# Designing a nanobody against a biotin carboxyl carrier protein

Target, the biotin carboxyl carrier protein of acetyl-CoA carboxylase from an Elusimicrobiota bacterium: MISLEELKKYIDFLSTTDIEELEIVSPDGEKILLKRRELLNIPAPTQETLNVKKETIEAKIEQQTEEKKEFIITSPMVGKFLLSVSQDHPPFIFVGMKVKQGQKVAIIETMRMFRDVVSQKNGVVKKILVEDGQFVEYKQPLIVLELEEEEKEKV

Starting nanobody, numbered sequentially along the chain: QVQLQESGGGLVQAGGSLRLSCAASGSTSNINQVDWDRQAPGKQRELVATIYSDGDTDYADSVKGRFTISRDNAKNTVYLQMNSLKPEDTAVYYCNALKLLSPDKAYNYWGQGTQVTVSS

Here is the predicted structure of the unmutated complex.
């Protein structure tokens, strides 16, 4: 977290330098963008090459850091939602885990019958919307995945 | 909210074909998937076909190779093409849309259903 006194120091520093833009990122992930207001009234346009590289000003305001595409895994039937084969075994998934299409992520138990819940997509578990052992209904949302986007990764 | 309207049901002879439509209106953004379900008399509702937001599809084993789900984004409409119909396909067919309202909340929307009757 940046205090007002520290912010003043950065502002004063900016006024004594040629820097047009300063981005401050706190350890908490907060971002503060300081921008020098250029004089609109520049005497004679000389080739003053005091340009700071502005490409790094892809300053991302944290307020709108949107999530990627999300995919929701729903229950195929009514029953008890189980994250593991038993309390003594590790869960099939946890938040932050990568899952692949077809991967078993849970079990639904009803009347001594089991149905596997599988992921339909490759992604990262973002949130588990229900608790282990919770009774769930047909088509109830269970797990939110963050899908990976296919982008150009090479030149 | 999302409003779903099914159409295209009716009476058809075994071996025939029908095409069901599910027209969506209202706030149709962020729909994760659209399903066709069916419910025969005296039976529980069952999943027939799914189309996901990326265009992938999935089918119940009982309809694979006979039914095709598709989408026309310009019309906000999902279709179910049903070929080689059998008397066991007789049911009320329902459209269902799963919409993500927030990171923590998703909601199912259902249509009213359309009757499909396949005579022997």
């Amino acid at each position: 977290m940046i205090s007002l006194e520290e912010l003043k120091k950065y502002i004063d520093f900016l006024s004594t330098t040629d820097i047009e833009e300063l981005e401050i990122v706190s350890p908490d992930g907060e971002k503060i963008l300081l921008k020098r207001r250029e004089l609109l009234n520049i005497p004679a346009p000389t080739q003053e090459t005091l340009n700071v590289k502005k490409e790094t000003i892809e300053a991302k305001i944290e307020q709108q850091t949107e999530e990627k595409k999300e995919f929701i895994i729903t229950s195929p039937m009514v029953g008890k939602f189980l994250l593991s084969v038993s309390q003594d075994h590790p869960p099939f998934i946890f938040v932050g885990m990568k899952v692949k299409q077809g991967q078993k992520v849970a079990i639904i138990e009803t009347m001594r019958m089991f149905r596997d819940v599988v992921s339909q997509k490759n992604g990262v578990v973002k949130k588990i919307l229900v608790e282990d052992g919770q009774f769930v209904e047909y088509k109830q949302p269970l797990i939110v995945l963050e899908l990976e986007e296919e982008e150009k990764e090479k030149v | 909210q999302v409003q779903l309207q099914e159409s295209g049901g009716g009476l058809v002879q075994a071996g025939g074909s029908l095409r069901l439509s599910c027209a969506a209106s209202g706030s149709t953004s962020n729909i994760n998937q659209v399903d066709w379900d069916r419910q025969a008399p005296g039976k529980q509702r069952e999943l027939v076909a799914t189309i996901y937001s990326d265009g992938d599809t999935d089918y119940a084993d009982s309809v694979k190779g006979r039914f095709t789900i598709s989408r026309d984004n310009a019309k906000n409409t999902v279709y179910l093409q049903m070929n080689s119909l059998k008397p066991e396909d007789t049911a009320v067919y329902y459209c269902n849309a799963l919409k993500l309202l927030s990171p923590d909340k998703a909601y199912n929307y259902w249509g009213q259903g359309t009757q499909v009757t396949v005579s022997s």

Every structure and every gain, loss or tie described here is computed, not measured.

## 1. D54P and N108Y

What do D54P in CDR2 and N108Y in CDR3 do to the starting design?

Prediction: The mutant ranks far lower and yields no reliable pose. Proline cannot keep Asp54's salt bridge to target Lys121, and bulky tyrosine may disrupt Asn108's hydrogen bond to the backbone of target Lys139. Either could be responsible.

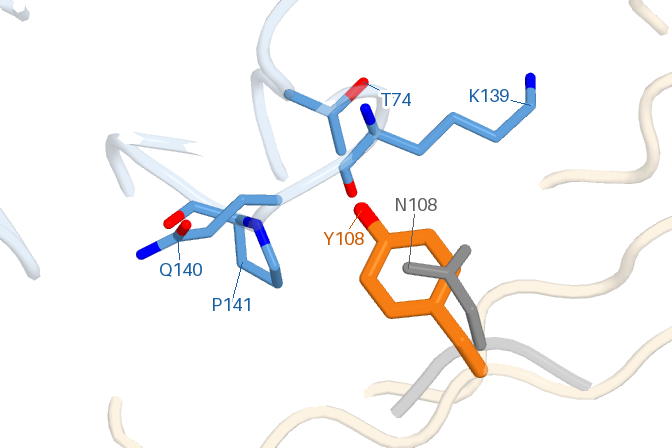
N108Y near target Lys139, Gln140 and Pro141, with the old side chain gray, the new one orange and target residues blue. Dashes in these pictures mark polar contacts in a single prediction; the description keeps to bonds found in a majority of the models.

## 2. N32T and D54N

How does the starting design respond to N32T in CDR1 with D54N?

Prediction: The pair is neutral and is not kept. Thr32 still lies against target Ile72 but loses Asn32's hydrogen bond to its backbone. Binder Gln33 now makes that bond, perhaps compensating. Asn54 gives up the salt bridge to target Lys121 and only grazes the surface.

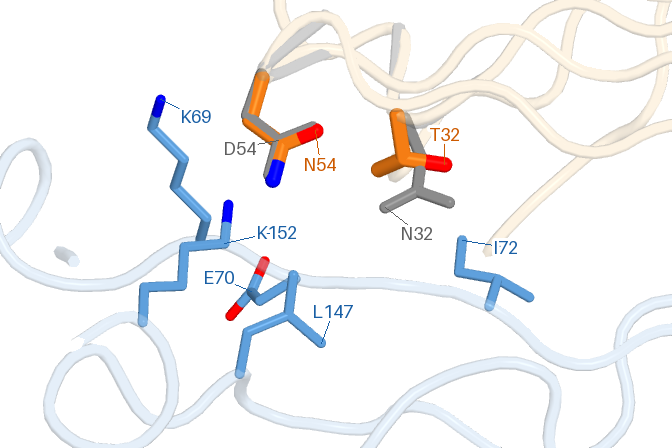
N32T and D54N with target Lys69, Glu70, Ile72 and Leu147.

## 3. Y52F and L98V

What about Y52F in CDR2 with L98V in CDR3?

Prediction: The ranking barely moves, so the starting design stays. Phe52 keeps tyrosine's contact with target Phe71 and adds Gln120 and Lys121, while Val98 meets target Ile72 as leucine did. Neither the hydroxyl nor the longer side chain seems essential.

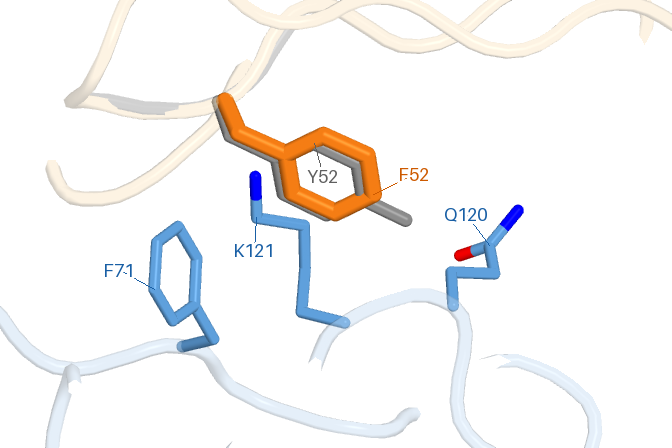
Y52F beside target Phe71, Gln120 and Lys121.

## 4. D54T and D56Y

What happens with D54T and D56Y, both in CDR2?

Prediction: They are strongly deleterious, leaving no dependable pose. Both aspartates formed salt bridges with target Lys121. Mutant 2 tolerated losing one, so losing both may be the problem, though the new side chains could also fit poorly.

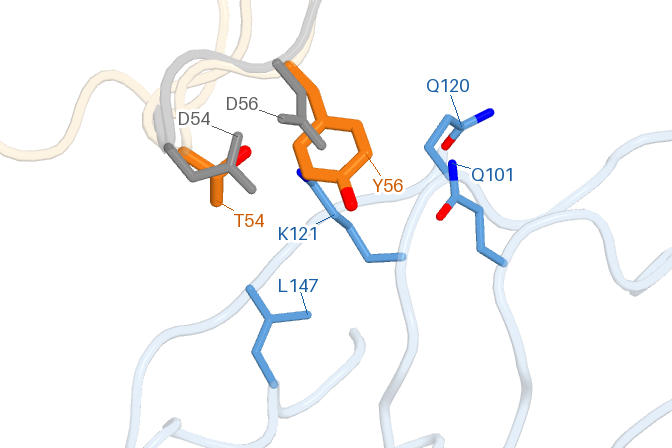
D54T and D56Y near target Gln101, Gln120 and Lys121.

## 5. D56E and N108Q

How do D56E and N108Q, each one carbon longer, fare?

Prediction: This mutant ranks much lower, and its placement is uncertain. Asp56 paired with target Lys121, and Asn108 bonded to the backbone of target Lys139. Both substitutions preserve the chemistry, suggesting that length matters at one site or both.

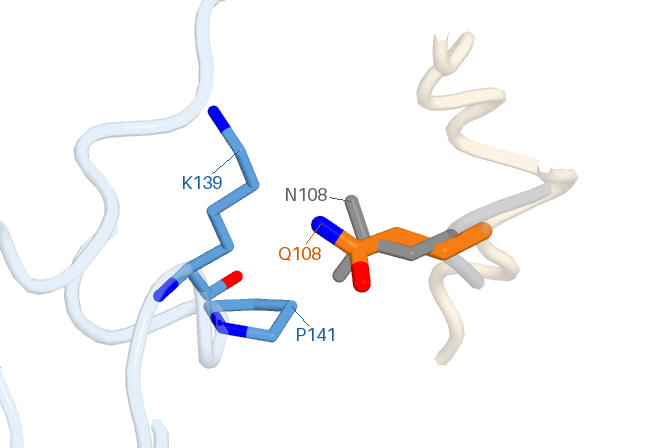
N108Q beside target Lys139 and Pro141.

## 6. N96Q and N108E

What is the effect of N96Q with N108E in CDR3?

Prediction: It is strongly deleterious, with no trustworthy pose. Asn96 rested against target Lys139, and glutamate cannot donate a hydrogen bond to that residue's backbone as Asn108 can. All three mutants replacing Asn108 fall sharply, which suggests it matters, although each carries a second substitution.

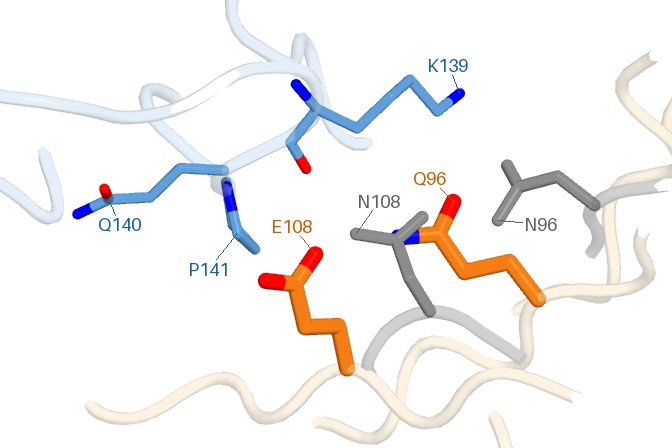
N96Q and N108E around target Lys139, Gln140 and Pro141.

## 7. S29R and Y52D

What follows from S29R in CDR1 with Y52D?

Prediction: The mutant ranks higher and becomes the best design so far. Where Tyr52 lay against target Phe71, Asp52 forms a salt bridge with target Lys121. The pose shifts, and binder Gln33 meets target Phe71 and bonds to the Ile72 backbone. Arg29, replacing a serine without steady contacts, merely brushes target Thr16. The new charge pair is a plausible cause but is not tested alone.

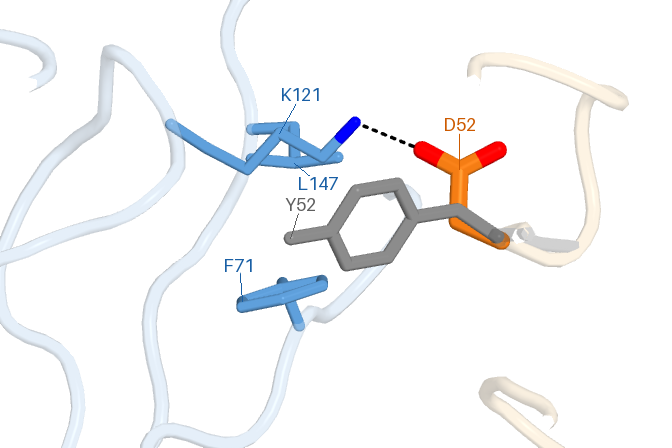
Y52D with target Phe71, Lys121 and Leu147.

## 8. D54N

What does D54N alone do to mutant 7?

Prediction: It is beneficial and is carried forward. Asp54 now pairs with target Lys69, and asparagine gives up that salt bridge, only skimming Lys69 and Leu147. Meanwhile, binder Asn32 gains a hydrogen bond to the backbone of target Glu70, and binder Asp52 packs against target Lys121. With Asp52 nearby, one less negative charge may let the loops settle better.

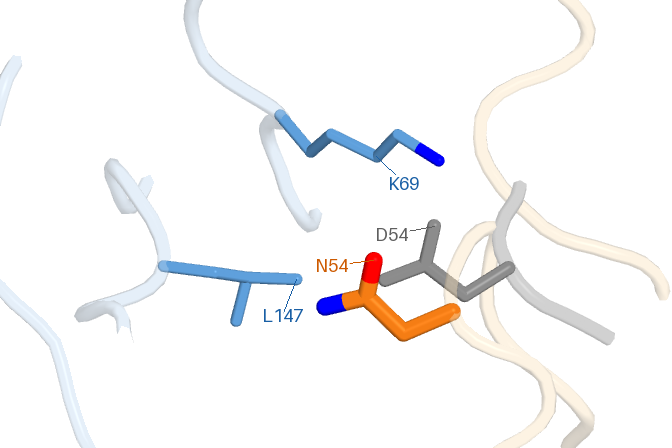
D54N beside target Lys69 and Leu147.

## 9. N32L and S53R

How does mutant 8 respond to N32L with S53R in CDR2?

Prediction: The result ranks far lower. Leu32 still touches target Ile72 but cannot make Asn32's bond to the Glu70 backbone. Ser53 hardly met the target, whereas Arg53 lies against target Lys68, a like charge. The pose moves, and binder Gln33 loses target Phe71 and Ile72, which may explain the drop.

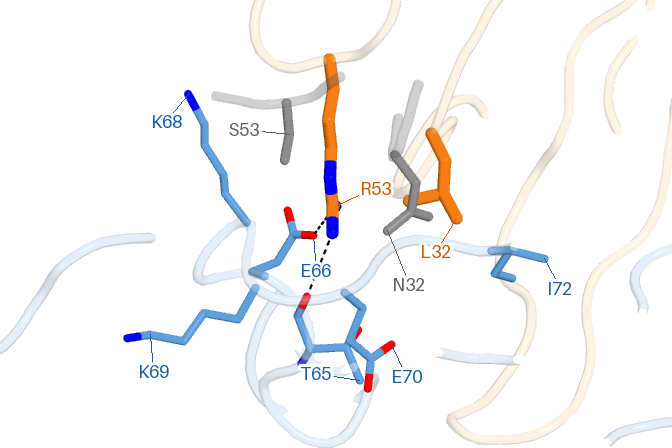
N32L and S53R with target Lys68, Lys69, Glu70 and Ile72.

## 10. N32F and P103W

What do two aromatic substitutions, N32F and P103W in CDR3, bring?

Prediction: They are strongly deleterious, and no credible pose emerges. Phenylalanine may be too large for Asn32's place beside target Glu70 and Ile72. Pro103 only grazed target Lys127 and Leu129, but replacing it could reshape the loop.

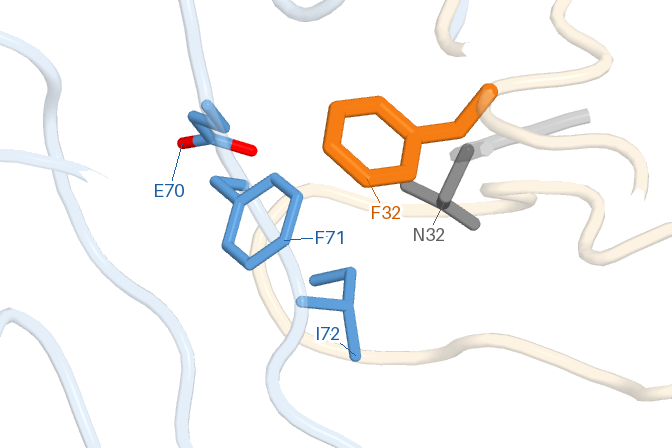
N32F near target Glu70, Phe71 and Ile72.

## 11. R29S and N32L

What if R29S accompanies N32L?

Prediction: The mutant ranks well below the best design so far and has no settled pose. Arg29 had no steady contact to lose, so suspicion falls on leucine displacing Asn32 from target Glu70 and Ile72, as in mutant 9. An indirect role for Arg29 remains possible.

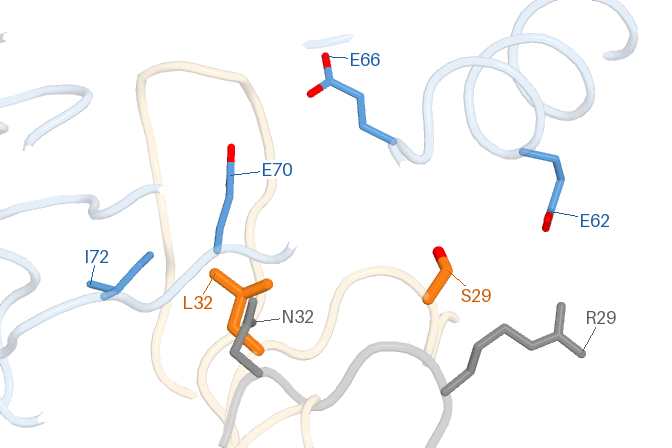
R29S and N32L with target Glu62, Glu66, Glu70 and Ile72.

## 12. R29E and Q33K

Where do R29E and Q33K, both in CDR1, leave the design?

Prediction: It ranks much lower. Position 29 has no lasting contact either way. Gln33 lay against target Phe71 and Ile72 and bonded to the Ile72 backbone, whereas Lys33 bonds to target Thr74 instead. The binder shifts, and its Asp52 loses packing with target Phe71 and Lys121, suggesting that Gln33 helps hold the pose.

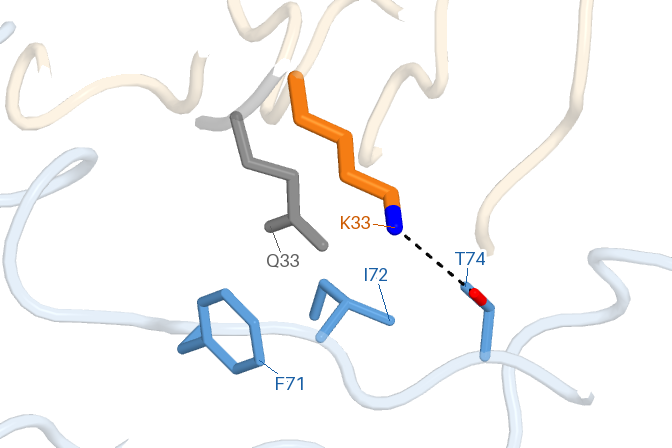
Q33K with target Phe71, Ile72 and Thr74.

## 13. N54W and L100V

How does N54W fare with L100V in CDR3?

Prediction: The combination is strongly deleterious. Trp54 presses on target Lys69, which Asn54 only skimmed. Val100 touches target Ile72 in place of leucine's Glu70 and Val144. As the pose changes, binder Asn32 loses its contacts. Either added bulk or lost reach could be the cause.

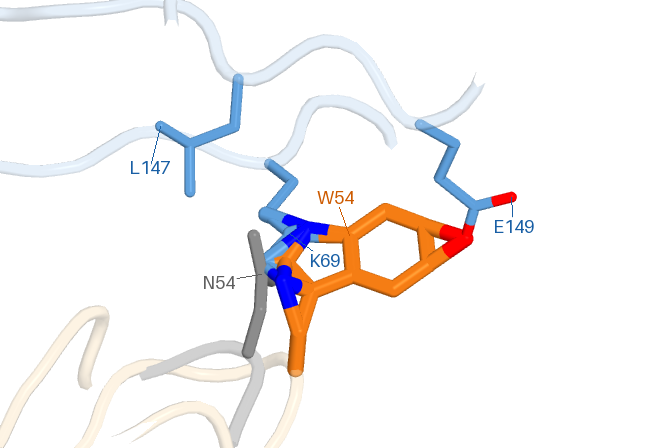
N54W near target Lys69, Leu147 and Glu149.

## 14. N30S and N32T

What comes of N30S and N32T in CDR1?

Prediction: This mutant ranks higher than mutant 8 and replaces it. Ser30 loses Asn30's faint contact with target Thr65. Thr32 trades the hydrogen bond to target Glu70 for packing against it and keeps Ile72. That bond thus seems dispensable, and compact size may matter more, though N32T is neutral alongside D54N in mutant 2 and is never tested alone.

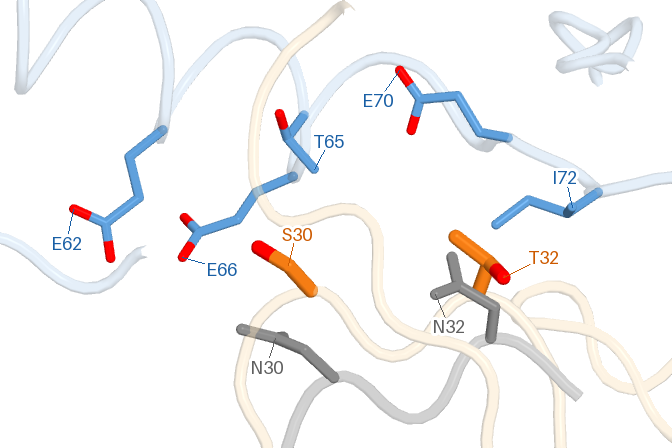
N30S and N32T with target Thr65, Glu70 and Ile72.

## 15. D58N and L101V

What do D58N in CDR2 and L101V in CDR3 do to mutant 14?

Prediction: They are beneficial and are kept. Asp58 scarcely reached target Gln120, but Asn58 hydrogen-bonds to its backbone and to Lys121, perhaps because an amide can both donate and accept. The pose shifts, bringing binder Thr50 against target Phe71. Position 101 has no steady contact before or after, so D58N is the likelier contributor.

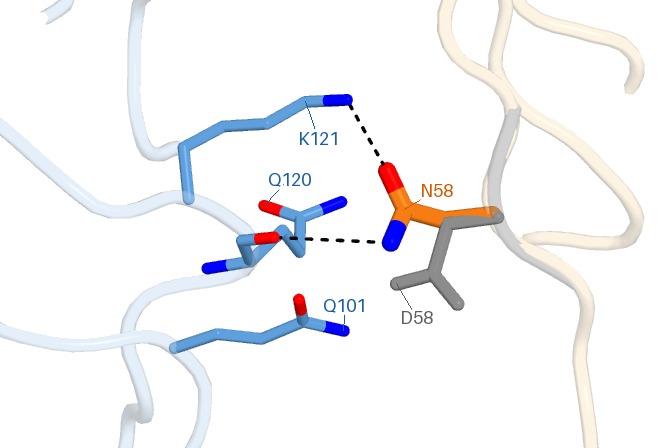
D58N with target Gln101, Gln120 and Lys121.

## What this target wants from a binder

Mutant 15 is the best overall and ranks far above the start, with a confidently modelled interface. It carries S29R, N30S, N32T, Y52D, D54N, D58N and L101V.

Final sequence: QVQLQESGGGLVQAGGSLRLSCAASGSTRSITQVDWDRQAPGKQRELVATIDSNGDTNYADSVKGRFTISRDNAKNTVYLQMNSLKPEDTAVYYCNALKLVSPDKAYNYWGQGTQVTVSS

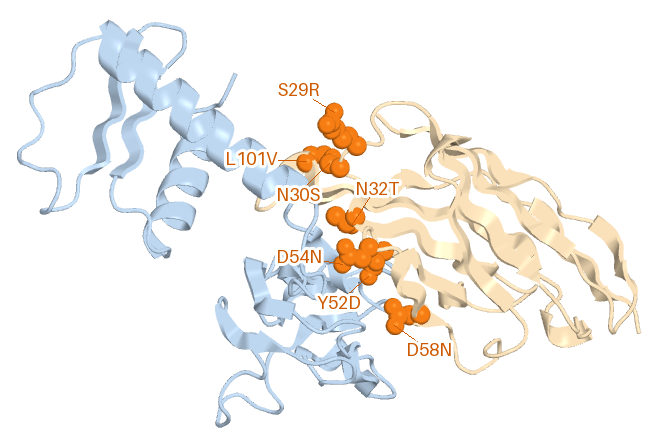
The final complex, with the target pale blue, the binder pale orange and side chains that differ from the start as orange spheres.

Along the target strand from Glu70 to Thr74, the predictions favor a compact threonine or asparagine at binder position 32, Gln33 bonding to the backbone, and aliphatic packing from Leu98 and Leu100.

At target Lys121, they favor an acid at binder position 52 and an amide at 58, with a small, uncharged asparagine at 54. Binder Asp56 ends up near target Glu150, a possible repulsion that remains untested.

Target Tyr138 and Lys139 anchor the other side. Binder Asp35 and Asp37 form salt bridges to the lysine, Asn108 bonds to its backbone, and Asn96 and Trp110 pack around it, while Asp37, Arg45 and Leu47 hold the tyrosine.

The predictions argue against leucine or phenylalanine at binder position 32, lysine at 33, proline or tryptophan at 54, and anything longer than asparagine at 108. Each of these warnings rests on paired substitutions, so the blame may be shared.